Designing a minibinder against an NAD-dependent epimerase/dehydratase domain

The target is an NAD-dependent epimerase/dehydratase domain-containing protein, possibly represented here by just one domain.

Target sequence: MLRGVSLRLPTVYGAGPGPHGNGVVTSMVRRALAGEPLPVWNEGSVERDLLHVRDAARAFAACLDRAQALAGRHWVVGTGRPVRVADLFGAVARSVAAHTGAPRVPVVSVAAPATATAADARGTVIDASAFRAVTGWRPRQSLPGALDELVATLAGHG

The binder has 65 residues and starts as: GKPRIAARYRGDRIPEDLHGIPEMLARDAIAAVERRNGLLPVEVEVDLYLRDGNPQAIVRLTYRL

The predicted pose of the binder on its target:
């Protein structure tokens, strides 16, 4: 009998394969490495839960340990500690400047694009307590440390 | 055998900087399974979508139980 475990993940970040894309954090690191300003919509006050790729991988591994208990339901996975996008981009700029020794790029407010909706401005709140209770999974990556690692990775690849 | 993989984008306005995330998540799920020597899924499905403007992914791990 086949049984499925469904995990709903928030914004995932970290180093991934490929020359382009891989999410907003990776994109902003690339912009900062290029010396370009980091644009936020409006004041960047919207909050996002940011799940590092290694924490996501540990959640996948936790599903193996508890496949029968998790099967047939969907589960929310996230850190439960949302971050303002302006603060995230500020942290990206600081991490890149520390790595390169170059001046820190500014975080700049821009108007939201015409296709943006009121929902695009709303923050995300993630409550993963049910998943943690069943599996014992917890996020381990700190945002500053993960950003320093990502910057080193992307700077090394050119 | 190795798990079957399906990586998909759902919806009309998926930002270009999100390209590659479903594939990365699928590969990460497989690698995490291989490292644990545990019950392997027969299929890994990833759907990337926007919910209230926020990028989210649904990852489905299908097991033979």
């Amino acid at each position: 009998m086949l049984r499925g475990v469904s995990l709903r993940l928030p914004t995932v970040y970290g180093a991934g394969p490929g020359p382009h894309g891989n999410g907003v954090v990776t994109s902003m690191v690339r912009r900062a490495l290029a010396g370009e300003p980091l644009p936020v919509w409006n004041e960047g006050s919207v909050e996002r839960d940011l799940l590092h790729v290694r924490d996501a991988a540990r959640a996948f591994a936790a599903c193996l340990d508890r496949a029968q208990a998790l099967a047939g339901r969907h589960w929310v996975v996230g850190t439960g500690r949302p971050v303002r996008v302006a603060d995230l981009f500020g942290a990206v700029a600081r991490s890149v400047a520390a790595h390169t020794g170059a001046p820190r790029v500014p975080v700049v407010s821009v108007a939201a694009p015409a296709t943006a909706t009121a929902a695009d401005a709303r923050g995300t709140v993630i409550d993963a307590s049910a998943f943690r209770a069943v599996t014992g999974w917890r996020p381990r990556q700190s945002l500053p440390g993960a950003l320093d690692e990502l910057v080193a990775t992307l700077a090394g690849h050119g | 055998g190795k798990p079957r993989i399906a990586a998909r984008y759902r919806g009309d306005r998926i930002p270009e900087d999100l390209h590659g995330i479903p594939e990365m998540l699928a590969r990460d799920a497989i690698a995490a399974v291989e490292r644990r020597n545990g019950l392997l899924p027969v299929e890994v499905e990833v759907d990337l979508y926007l919910r209230d403007g926020n990028p989210q992914a649904i990852v489905r791990l299908t097991y033979r139980l």

The site comprises the target's opening strand, the glycine-rich loop around Gly14 to Gly23, and a helical face from Val53 to Asp65. The starting binder lays its third strand alongside the target's strand, and its helix against the loop and helical face. Nothing here is measured: all structures and effects on binding come from a model.

1. The first candidate changes binder leucine 65 to tryptophan, and predicted affinity is lower. Leu65 ends the third strand, pairing its backbone with target Met1 and touching Arg3 and Gln68. Tryptophan still hydrogen-bonds to Met1 and touches Arg3, but loses the backbone pairing and Gln68. The bulky ring may unsettle the strand's end, and leucine stays.

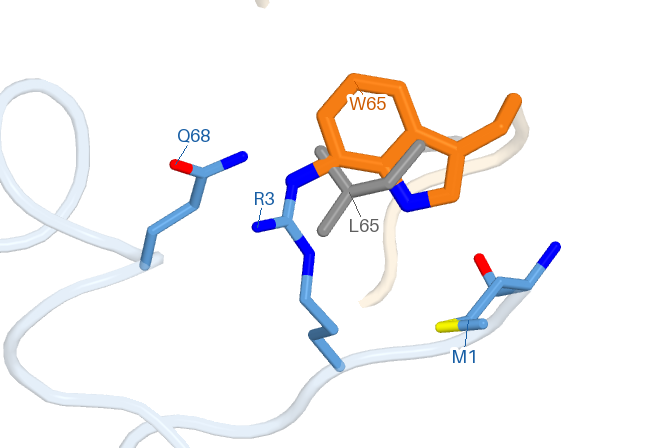
Leucine 65 to tryptophan near target Met1, Arg3 and Gln68, with the old binder laid onto the new pose, the old side chain gray, the new one orange and target residues blue. Only one of the repeated predictions is pictured each time, with dashes for its possible hydrogen bonds; the text counts only contacts that most of the models share.

2. Changing aspartate 28 to histidine in the binder's helix is predicted to be neutral. Aspartate only grazes target Val53, Ala57 and Phe60, whereas histidine rests against Val53. The closer fit brings no net gain, so the starting binder remains the best design so far.

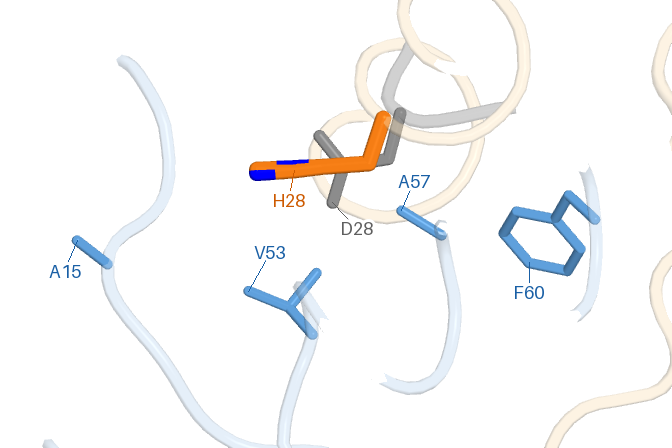
Aspartate 28 to histidine, with target Ala15, Val53, Ala57 and Phe60.

3. This candidate combines leucine 39 to phenylalanine, aspartate 52 to proline and arginine 60 to glutamate. Predicted affinity is far lower. Originally, the binder's loop residue Leu39 brushes target Leu64, Asp52 forms a salt bridge with target Arg122, and strand residue Arg60 lies against target Ser6. The model cannot place the altered binder reliably, so its contacts are unknown and no single substitution can be blamed. All three are dropped.

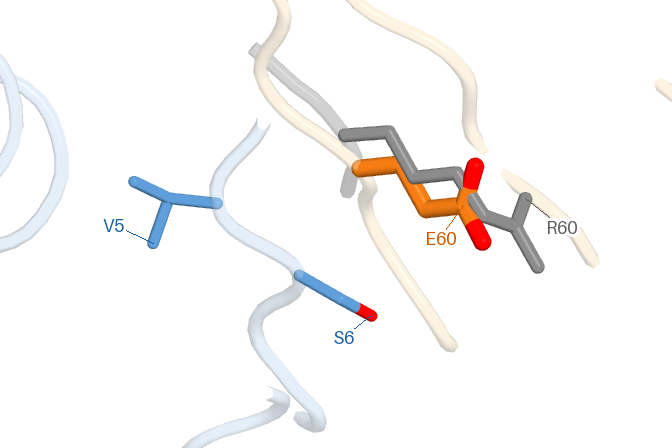
Arginine 60 to glutamate, with target Val5 and Ser6.

4. With binder arginine 27 changed to leucine, predicted affinity falls. From the helix, arginine lies against Pro17 in the target's loop, which leucine scarcely reaches. Side-chain length probably matters here, and arginine is retained.

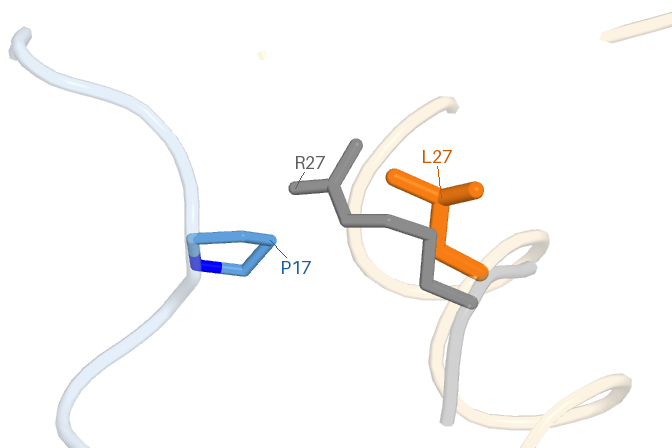
Arginine 27 to leucine, with target Pro17.

5. Binder arginine 60 to tyrosine, in the third strand, is predicted to be strongly deleterious. Both side chains contact target Ser6. Binder Val59 loses touch with target Leu9, but that also happens in the neutral second candidate, so the contacts leave the drop unexplained. Arginine stays.

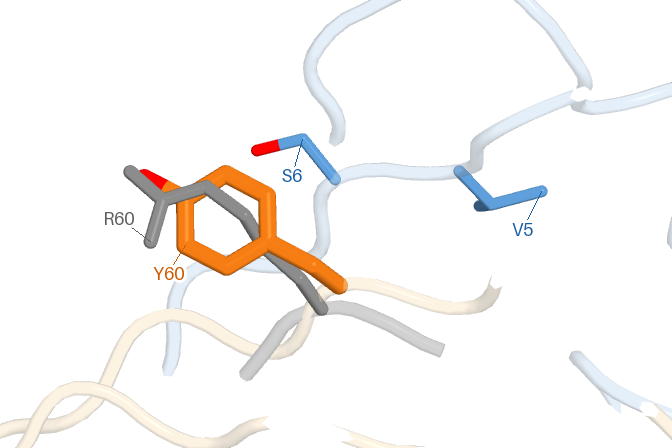
Arginine 60 to tyrosine, with target Val5 and Ser6.

6. Changing arginine 36 to asparagine in the binder's helix lowers predicted affinity. Arginine leans on target Ala61 and Leu64 and forms a salt bridge with Asp65. Short, uncharged asparagine makes only glancing contact with Ala61. The lost reach and charge plausibly account for the result, and the substitution is discarded.

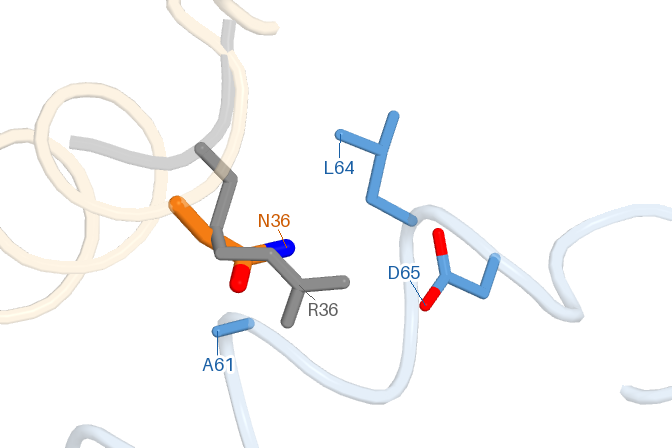
Arginine 36 to asparagine, with target Ala61, Leu64 and Asp65.

7. Binder alanine 32 to glutamate gives much higher predicted affinity. This helix position keeps its contact with target Ala57 and now reaches Arg58. A negative side chain probably suits that positive neighbor, although no salt bridge is modelled. Elsewhere, binder Glu23 meets target Pro17, and binder Gly20 bonds backbone to backbone with target Gly21. This becomes the best design so far.

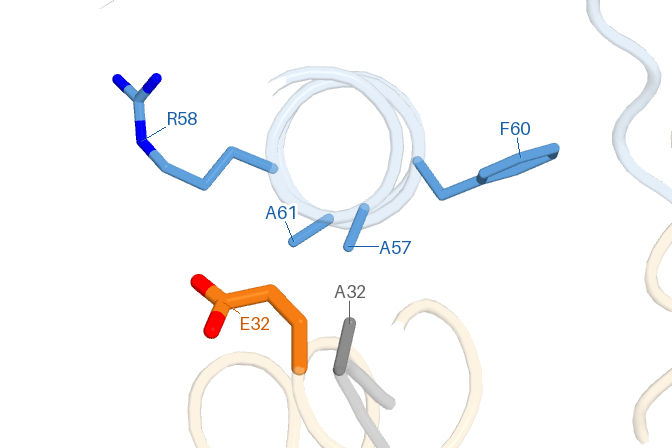
Alanine 32 to glutamate, with target Ala57, Arg58, Phe60 and Ala61.

8. On the Glu32 design, changing aspartate 17 to tyrosine is predicted to be beneficial. This residue in the binder's helix keeps its backbone hydrogen bonds to target Asn22 and Gly23, and tyrosine adds close contact with Gly23 and Val24. Glycine leaves the backbone exposed, so a flat ring may cover this surface well. Tyr17 is carried forward.

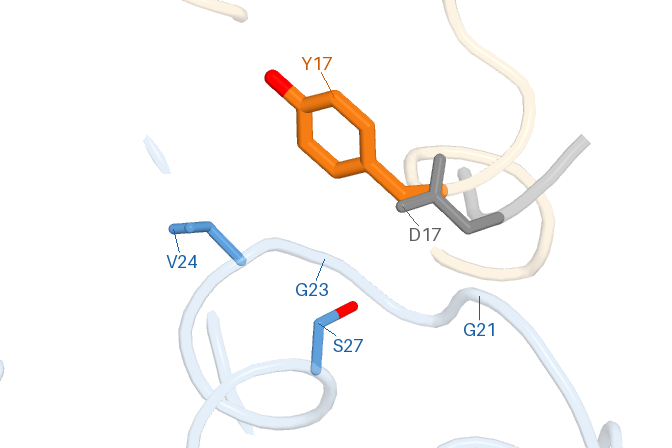
Aspartate 17 to tyrosine, with target Gly21, Gly23, Val24 and Ser27.

9. The next candidate changes binder leucine 18 to alanine, aspartate 28 to histidine and tyrosine 63 to phenylalanine. Predicted affinity is higher. In the helix, position 18 stays at the fringe of the target's loop, while His28 keeps the Val53 contact that aspartate now makes and adds a hydrogen bond to the backbone of target Ala15. In the strand, Phe63 still pairs with target Arg3 and touches Leu64, but no longer lies against Arg3. The new bond may help, though histidine was neutral earlier and no substitution is isolated here. All three enter the best design so far.

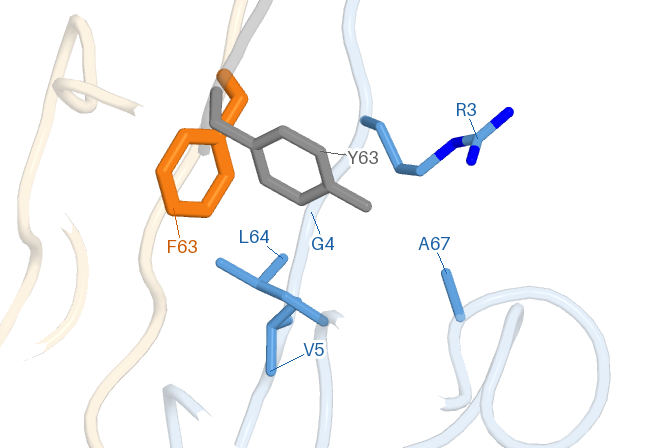
Tyrosine 63 to phenylalanine, with target Arg3, Gly4, Val5, Leu64 and Ala67.

10. Predicted affinity is far lower when binder leucine 61 becomes alanine. Either residue pairs its strand backbone with target Val5 and touches Phe60. However, binder Asn37 loses its hydrogen bonds to target Asp65 and the backbone of Ala61. Leucine's bulk may fill space that supports the binder's helix against the target, and it is kept.

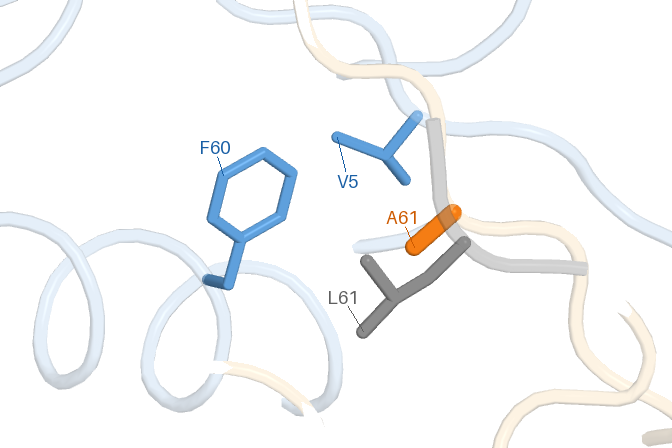
Leucine 61 to alanine, with target Val5 and Phe60.

11. Binder alanine 57 to glycine is predicted to be deleterious. The backbone pairing with target Leu9 survives, and the contacts offer no explanation. Glycine is flexible and generally a poor strand former, which may be the cost. Alanine remains.

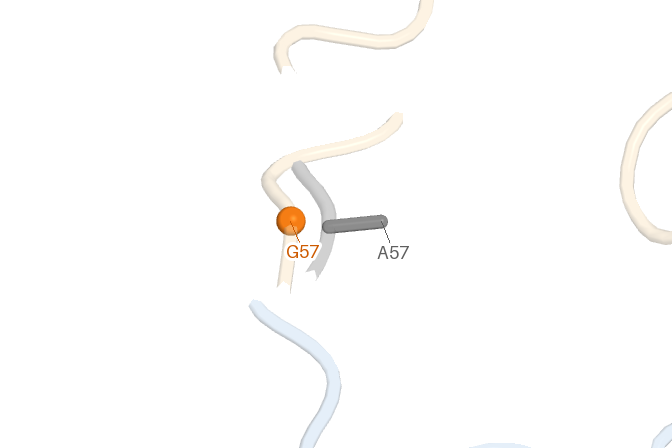
Alanine 57 to glycine, with no target residue close enough to be drawn.

12. Together, binder isoleucine 21 to arginine, glutamate 23 to aspartate and isoleucine 58 to leucine sharply lower predicted affinity. Beforehand, helix residue Ile21 sits against target Asn22 and Gly23, Glu23 against Pro17, and strand residue Ile58 against Arg8. No dependable bound arrangement emerges afterward, so the cause cannot be traced. None is kept.

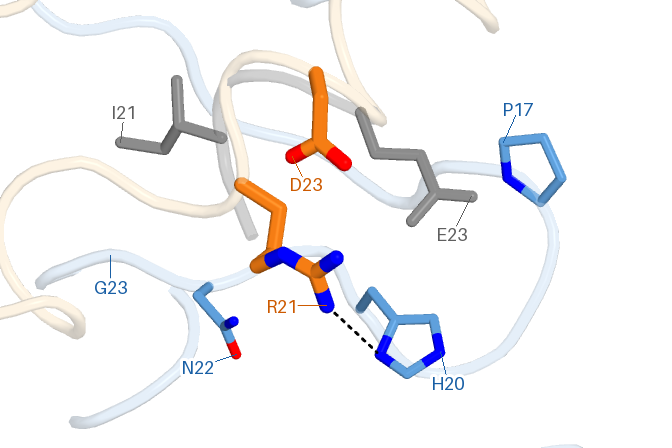
Isoleucine 21 to arginine and glutamate 23 to aspartate, with target Pro17, His20, Asn22 and Gly23.

13. Changing binder phenylalanine 63 back to tyrosine leaves predicted affinity about the same. Both pair with the backbone of target Arg3 and touch Leu64, and tyrosine also lies against Arg3. Phenylalanine stays, but the ninth candidate's gain probably comes from position 18, position 28 or both.

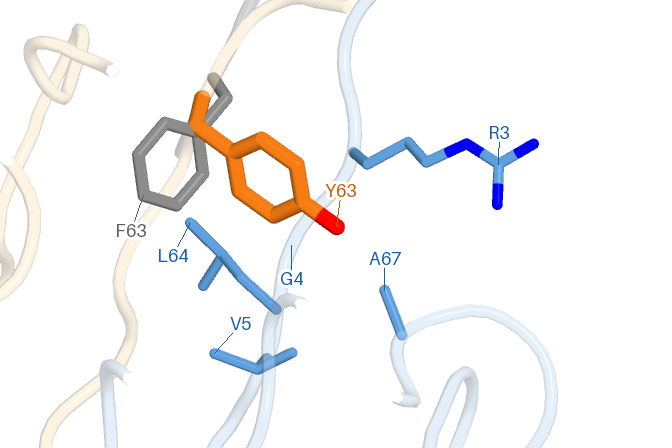
Phenylalanine 63 to tyrosine, with target Arg3, Gly4, Val5, Leu64 and Ala67.

14. This candidate changes binder methionine 24 to serine, glutamate 32 to leucine and alanine 57 to serine, a set predicted to be strongly deleterious. Met24 nestles among target Gly14, Ala15, Gly16, Asn22 and Val53, a patch that little serine hardly touches. Leu32 gives up target Arg58 for Phe60 and Ala61, while Ser57 preserves the pairing with target Leu9. Either helix substitution could explain the drop, but their effects are not separated. The set is discarded.

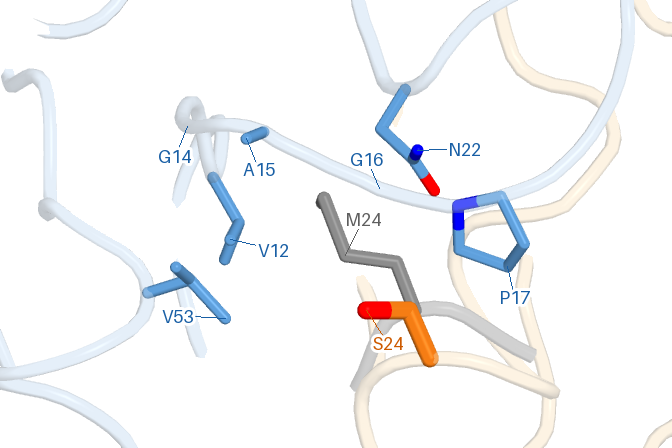
Methionine 24 to serine, with target Val12, Gly14, Ala15, Gly16, Pro17, Asn22 and Val53.

15. Binder tyrosine 17 to leucine, isoleucine 58 to methionine and leucine 65 to valine jointly give lower predicted affinity. Leu17 loses the backbone bonds to target Asn22 and Gly23 and only skims Gly23 and Val24. In the strand, Met58 keeps target Arg8 and adds His74, while Val65 keeps the pairing with target Met1 and lies closer against it. A looser hold on the loop is a plausible cause, though it is not isolated. The best design so far is unchanged.

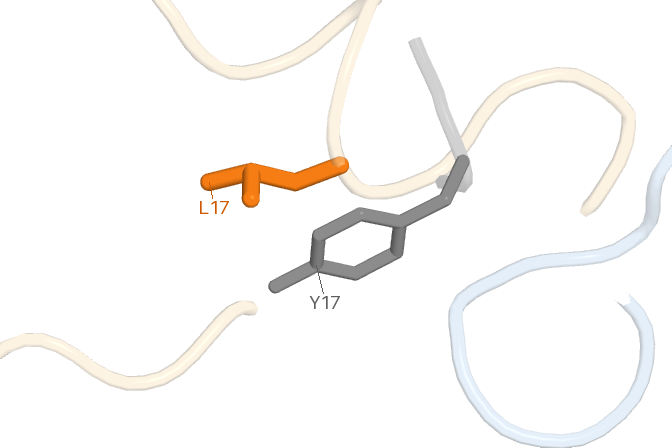
Tyrosine 17 to leucine, with the old binder laid onto the new pose and no target residue close enough to be drawn.

16. When binder isoleucine 21 becomes tryptophan, predicted affinity is lower. Isoleucine touches target Asn22 and Gly23. Tryptophan leaves Gly23, lies against Thr11, Val12 and Asn22, and hydrogen-bonds to the backbones of Val12 and Asn22. These richer contacts do not explain the loss, though the large ring may be hard to accommodate. Isoleucine stays.

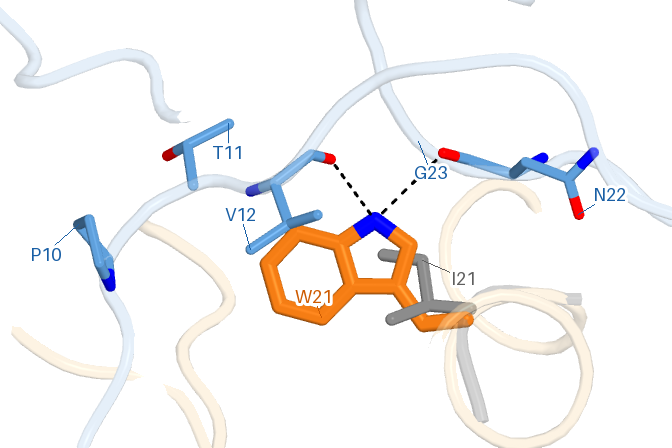
Isoleucine 21 to tryptophan, with target Pro10, Thr11, Val12, Asn22 and Gly23.

The best design overall is the ninth candidate, which differs from the start by Tyr17, Ala18, His28, Glu32 and Phe63. Its predicted affinity is far higher, and its interface is modelled with confidence.

Final sequence: GKPRIAARYRGDRIPEYAHGIPEMLARHAIAEVERRNGLLPVEVEVDLYLRDGNPQAIVRLTFRL

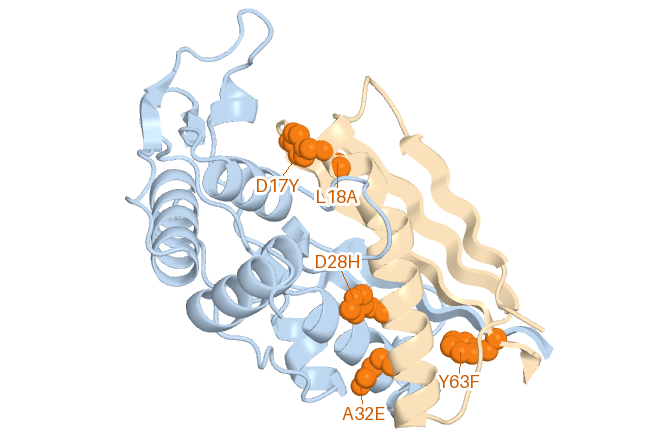
The whole final complex, with the target pale blue, the binder pale orange and side chains that differ from the start as orange spheres.

The predictions favor a binder whose strand pairs with target Leu9, Leu7, Val5, Arg3 and Met1 through positions 57, 59, 61, 63 and 65. Along that strand they prefer alanine to glycine at 57, arginine to tyrosine at 60, leucine's hydrophobic bulk at 61, and leucine to tryptophan at 65. Phenylalanine and tyrosine serve about equally at 63.

In the binder's helix, the predictions favor an aromatic ring at 17 over target Gly23 and Val24, glutamate at 32 beside target Arg58, and long arginines at 27 and 36, by target Pro17 and Ala61. Met24 and His28 bridge the target's loop and Val53, though their individual worth is less certain. The changes to avoid are shortening those arginines, trimming Leu61 and putting tryptophan in place of Ile21, where added contacts come with lower predicted affinity.